# Shaping a nanobody against a DUF7147 protein

The target was a DUF7147 domain-containing protein from Bacillales, possibly just one domain of it. The site combined a helical face, including Glu17, Glu20, Thr24 and Asn25, with neighbouring strands and loops bearing Ile6, Phe51, Phe59, Pro61 and Tyr63.

Target sequence: MPQQFIELGEGYGDVYELLEIIKTNQERFHQAFILTSTKEDKKVISLAVAFKPVGESKFMPIYICREGIPYHDEQPTKRQKMFEAQIEQLDRKAVVVEIKHSSIFSESKLFYQYLIGILRLNNYIPALA

Starting nanobody: QVQLVESGGGVVQTGDSLMLSCTVSGHIDSNAAIGWFRQTPRKQREFVAAINWAFGIIIYGNSVKGRFTVSRDNAKNMVYLRMNSLKPEDTAVYFCAVTGGGRYRKSREEEYVYWGQGTQVTVSS

Backbone model:
């Protein structure tokens, strides 16, 4: 099954839009991710949700708010808490995955190809049939 | 180049339903969205609803949740806005628009590159 990342951005408004997308499209929910990475010794997170394909589309869309949220093991930020709470309302739990920071890739296309590979290897999203 | 043409506007009564259509021509990126916006007299343009063209992911504006539905028919190159339980406050010119490629944020009008000419909806008391 092919996947495609859809980038929303890094700001507060982008997280709120992600939450609205989850709420409005919850019947298509597949998996939620908290993707942790490190840049210059600072941990940051991306929030992502994969949705089931519909109709004749074979593609699984993955919406992402990338790398704008500080990560603290003991003190999650408000944005992270809101995301986790939204997923918990679906009786689901976001999976935490450690990833490489996007800055080590020369372009965003390579970063997202890398993410798809990791998520497939961990069986969080379907491999190509 | 993408072209969009709205149709289906008109004058209706409070409580009525109406369906708007947006005919889309040209190439649309797989991650693009088709959005509906409305311009009311003396108010700024307001986001109504959007649907992703390829994946069908939907978002609604707060003022229309539960009353309006957006849908698409890729085979006919159409996007629809079904408006139920119409109120005088829904009176506006309704525009459809399409986002550019790459970056995508459905609710922000700045992300929309091509716009239709609009169709008037008037809801009488």

All structures and binding outcomes here were computed, with no experiment behind them. Numbering is sequential along each chain and follows no antibody scheme. Each candidate was built on the best design so far, the incumbent, and compared with it.

## CDR2 and CDR3 across the strands and helix

The first candidate was Phe55Gly. In CDR2, Phe55 lay against the target's Gln4, Ile6, Phe59 and Pro61, while its backbone hydrogen-bonded to Arg28. Set against the incumbent, the variant had inferior predicted binding. Glycine kept only the backbone bond. The binder's Asn31 and Ala54 picked up contacts on that patch, but apparently could not replace the ring.

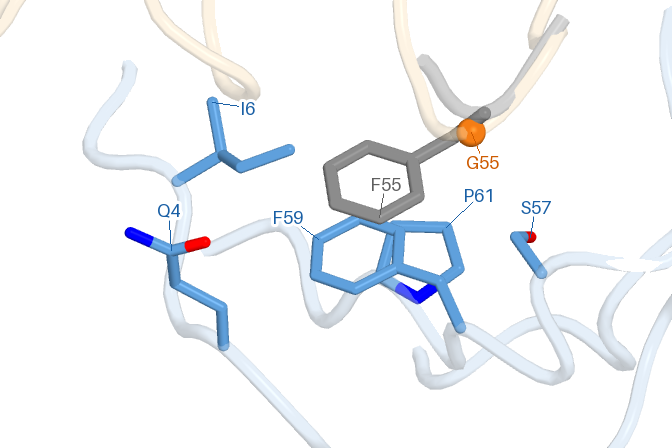
Phe55Gly near target Gln4, Ile6, Phe59 and Pro61, with the old side chain gray, the new one orange and target residues blue. Dashes in these pictures mark polar contacts in a single prediction; a bond that most other predictions lack is treated as absent in the text.

Phe55Met/Arg105Ala changed the same ring along with a CDR3 arginine that formed salt bridges to the target's Asp14 and Glu17. The pair shifted modelled binding unfavorably. Methionine covered much of the patch but missed target Phe59, and alanine only grazed Glu17. Either loss could have been responsible.

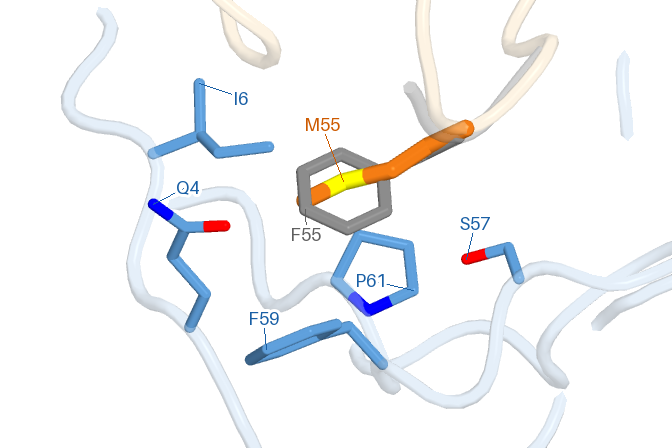
Phe55Met with target Gln4, Ile6, Ser57, Phe59 and Pro61.

Arg103Ile replaced a CDR3 residue that just brushed the target's Leu8 and Gly9. Predicted binding dropped. Isoleucine rested against target Glu7, but a positive charge probably suited that acidic neighbourhood better.

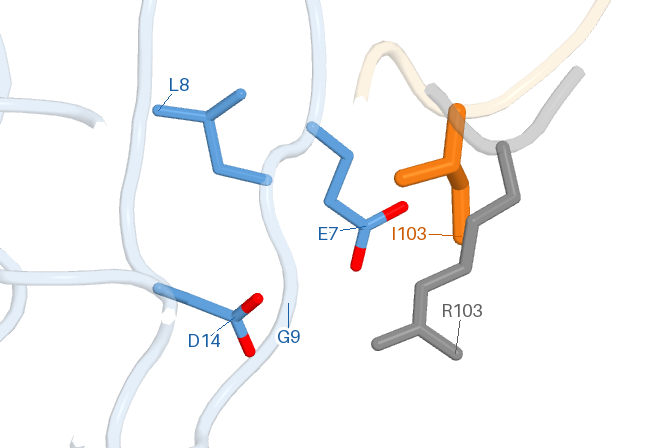
Arg103Ile with target Glu7, Leu8, Gly9 and Asp14.

Gly56Val/Tyr104Trp altered a CDR2 glycine at the fringe of target Asn25 and Arg28, and a CDR3 tyrosine resting on Ile6. It yielded a looser binder in the model. Val56 met target Val54 and made a backbone hydrogen bond to Arg28, while Trp104 exchanged Ile6 for Tyr63. Leaving Ile6 may have been costly, though the substitutions were not separated.

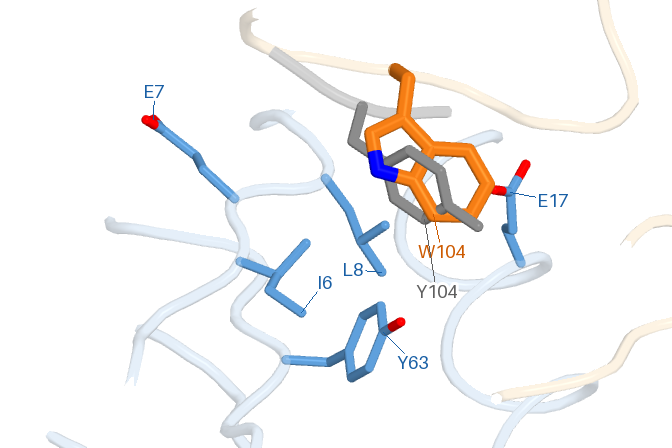
Tyr104Trp with target Ile6, Glu7, Leu8, Glu17 and Tyr63.

Ile57Val shortened a CDR2 side chain nestled among the target's Asn25, Phe51 and Tyr63. The variant was expected to bind far less strongly. It could not be placed reliably on the target, so its contacts were unknown. Such sensitivity to a single methylene suggested that isoleucine filled this spot closely.

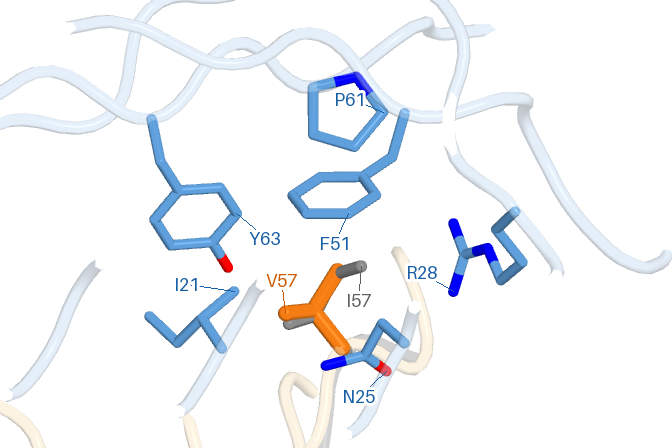
Ile57Val with target Ile21, Asn25, Arg28, Phe51, Pro61 and Tyr63.

## CDR1 beside the target's first strand

Ser30Leu replaced a serine hydrogen-bonded to target Gln4. This candidate came out likely tighter in the prediction and became the incumbent. Leucine lay against Gln4 and reached target Phe59, presumably burying enough nonpolar surface to outweigh the lost hydrogen bond.

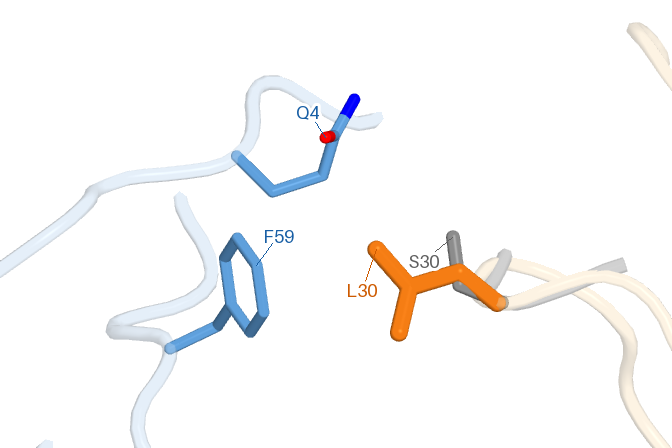
Ser30Leu with target Gln4 and Phe59.

## Around Glu17 and the Pro61 patch

Asn52Val/Ser107His changed a CDR2 asparagine that skimmed target Tyr63 and a CDR3 serine hydrogen-bonded to Glu17. Beside the incumbent, its computed binding was far inferior. Val52 remained marginal, His107 leaned on Glu17 without the hydrogen bond, and the binder's Ile59 lost Glu17 and Glu20. The bulkier histidine may have pushed the binder off the helix, but valine could also have disturbed CDR2.

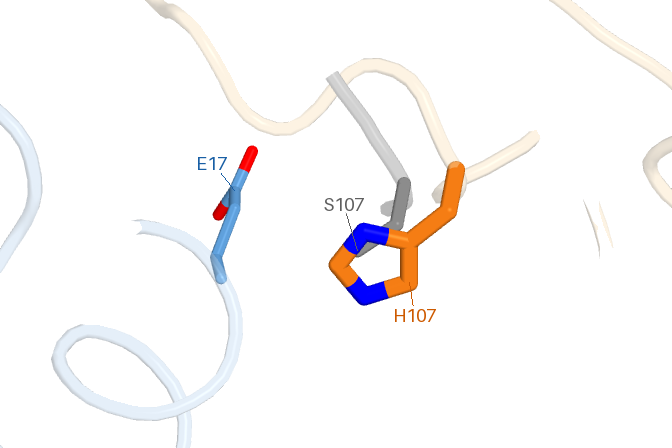
Ser107His with target Glu17.

Phe55Gly was then made on the Leu30 background, again removing the ring from target Gln4, Ile6, Phe59 and Pro61. It moved predicted binding in the unfavorable direction. The backbone bond to Arg28 survived and the binder's Asn31 reached Ile6, but Leu30 evidently did not make the ring dispensable.

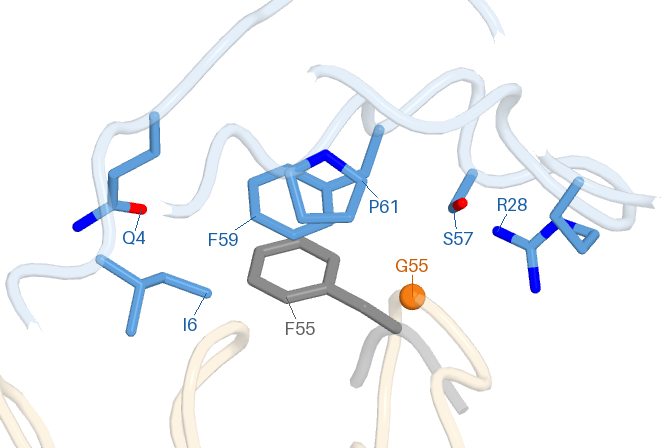
Phe55Gly with target Gln4, Ile6, Arg28, Ser57, Phe59 and Pro61.

Ile59Lys/Arg105Leu changed a CDR2 isoleucine lying across target Glu17 and Glu20, and the arginine paired with Asp14 and Glu17. Modelled binding fell sharply. Lys59 formed its own salt bridge to Glu17 and Leu105 settled on Ile21, while the binder's Lys106 lost its backbone bond to Glu17. The new ion pair apparently did not compensate for the rearrangement, which could not be assigned to either substitution alone.

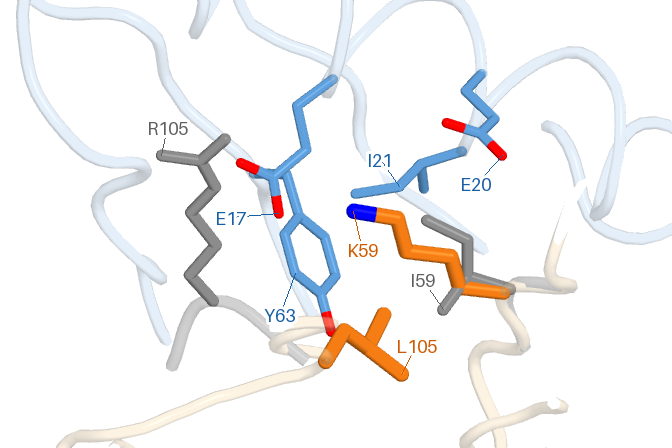
Ile59Lys/Arg105Leu, with the old binder laid onto the new pose, near target Glu17, Glu20, Ile21 and Tyr63.

## The CDR2 stretch

Gly56Glu added a side chain where glycine had scarcely met target Asn25 and Arg28. It yielded a binder predicted to be about equivalent, and the incumbent stayed. Like valine earlier, glutamate touched target Val54 and bonded to Arg28 through its backbone, with no salt bridge. The position seemed to have room, hinting that Trp104 had been the problem in the earlier pair, although branched valine might behave differently.

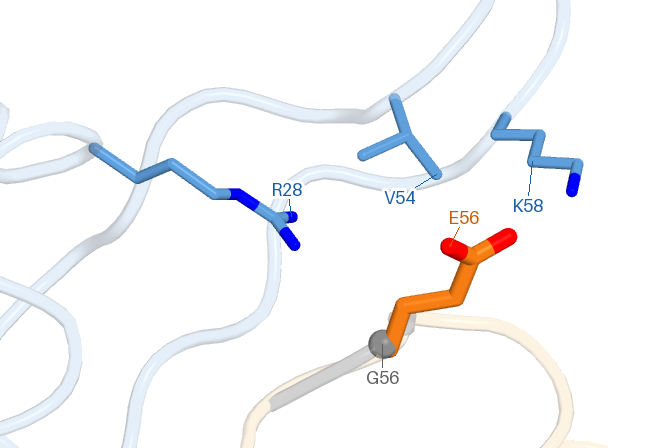
Gly56Glu with target Arg28, Val54 and Lys58.

Ile58Asp/Ile59Asn made adjacent isoleucines polar. Ile58 had rested on target Thr24, with a backbone bond to Asn25, and Ile59 on Glu17 and Glu20. By the prediction, this variant probably bound much less strongly. No dependable pose emerged. Plausibly it lost nonpolar cover over the helix while bringing a negative charge near an acidic face.

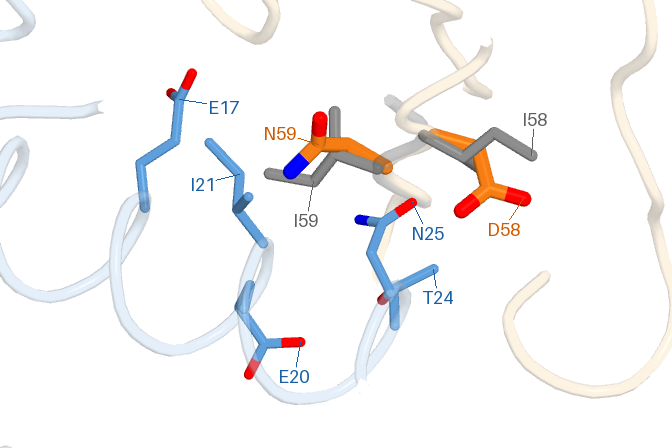
Ile58Asp/Ile59Asn, laid onto the earlier design's pose, near target Glu17, Glu20, Ile21, Thr24 and Asn25.

Ile58Ser changed just the residue on target Thr24 and Asn25. The calculation made it likely far looser than the incumbent. Serine kept the backbone bond to Asn25 but lost Thr24, suggesting that the nonpolar side chain mattered in its own right.

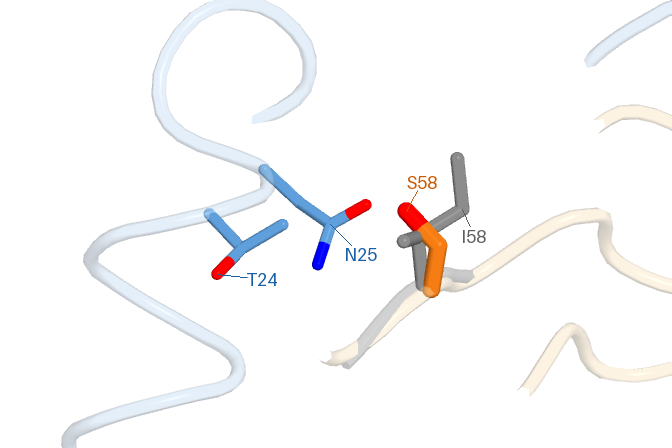
Ile58Ser with target Thr24 and Asn25.

Phe55Leu put an aliphatic side chain in place of the ring on target Gln4, Ile6, Phe59 and Pro61. Its predicted binding proved far inferior. Leucine retained only Pro61 and the backbone bond to Arg28, so the patch appeared to need a broad, flat ring. The contacts did not explain why leucine fared worse than glycine.

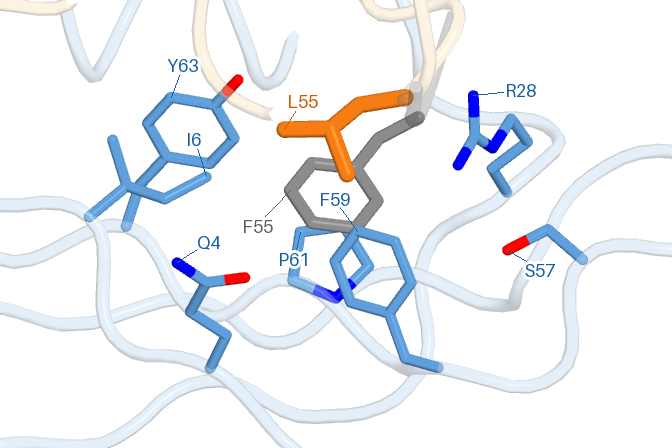
Phe55Leu with target Gln4, Ile6, Arg28, Ser57, Phe59, Pro61 and Tyr63.

Ala54Ser added a hydroxyl to a residue in only glancing contact with target Ser57. It shifted computed binding favorably and was carried forward. Serine itself stayed peripheral, but the binder's Asn31 gained a hydrogen bond to Gln4. The benefit may have been indirect, since the contacts at position 54 did not account for it.

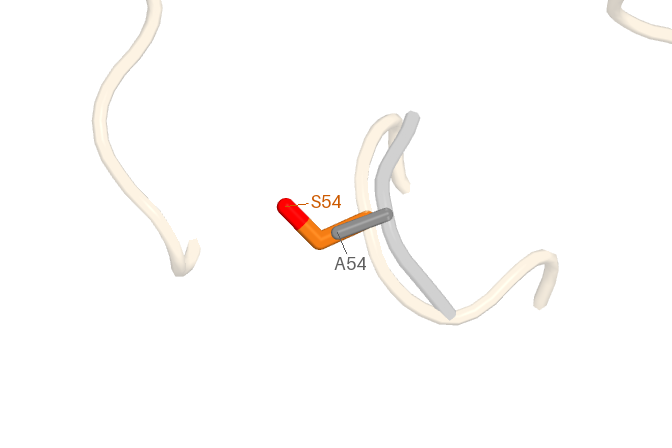
Ala54Ser, with no target residue close enough to be drawn.

## The surface near Tyr63

Asn52Gln/Lys106Met changed the asparagine at the edge of target Ile6 and Tyr63, and a CDR3 lysine that hydrogen-bonded to Tyr63 and, through its backbone, to Glu17. Predicted binding rose, and both substitutions were kept. Gln52 remained marginal, while Met106 held the backbone bond and packed against target Ile21. That nonpolar contact was a plausible contributor, though neither change was tested alone. The gain came despite the binder's Arg105 losing its salt bridge to Asp14.

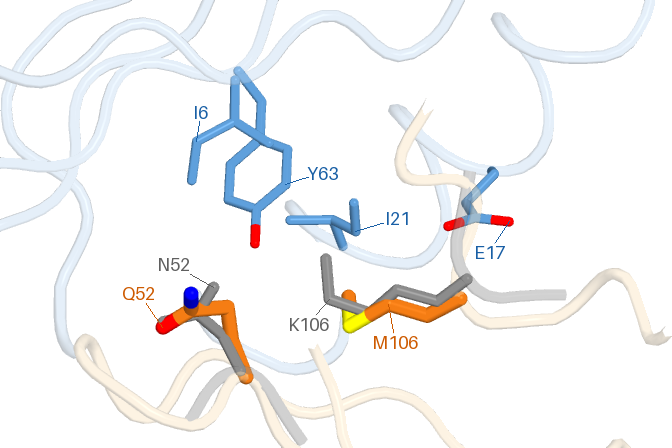
Asn52Gln/Lys106Met with target Ile6, Glu17, Ile21 and Tyr63.

## What the target wants

The best design overall carried Ser30Leu/Asn52Gln/Ala54Ser/Lys106Met. Its interface was modelled with confidence, and its predicted binding was far better than that of the starting nanobody.

Final sequence: QVQLVESGGGVVQTGDSLMLSCTVSGHIDLNAAIGWFRQTPRKQREFVAAIQWSFGIIIYGNSVKGRFTVSRDNAKNMVYLRMNSLKPEDTAVYFCAVTGGGRYRMSREEEYVYWGQGTQVTVSS

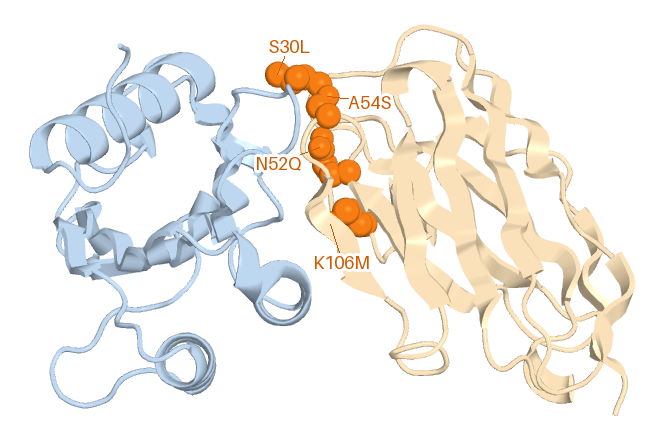
The whole final complex, with the target pale blue, the binder pale orange and side chains that differ from the start as orange spheres.

The predictions favored an interface carried by nonpolar CDR2 side chains: Phe55 over the target's Ile6, Phe59 and Pro61, Ile57 against Phe51 and Tyr63, and Ile58 on Thr24. Binder Ile59 along the helix also looked worth keeping, though it was only changed in pairs. At the rim, they favored leucine at binder position 30, serine at 54 and arginine at 103, which ended up paired with target Glu7. Met106 against target Ile21 was favored together with Gln52.

The best model also retained binder Tyr104 on target Ile6, Ser107 hydrogen-bonded to Glu17, and framework Lys65 paired with Glu20. Arg105 stayed too, although its salt bridges did not persist. Position 56 tolerated glutamate without benefit.

The predictions argued against removing the ring at 55, shortening 57, or making 58 small and polar. Preserved backbone hydrogen bonds or a new salt bridge did not rescue candidates that had given up this close nonpolar fit.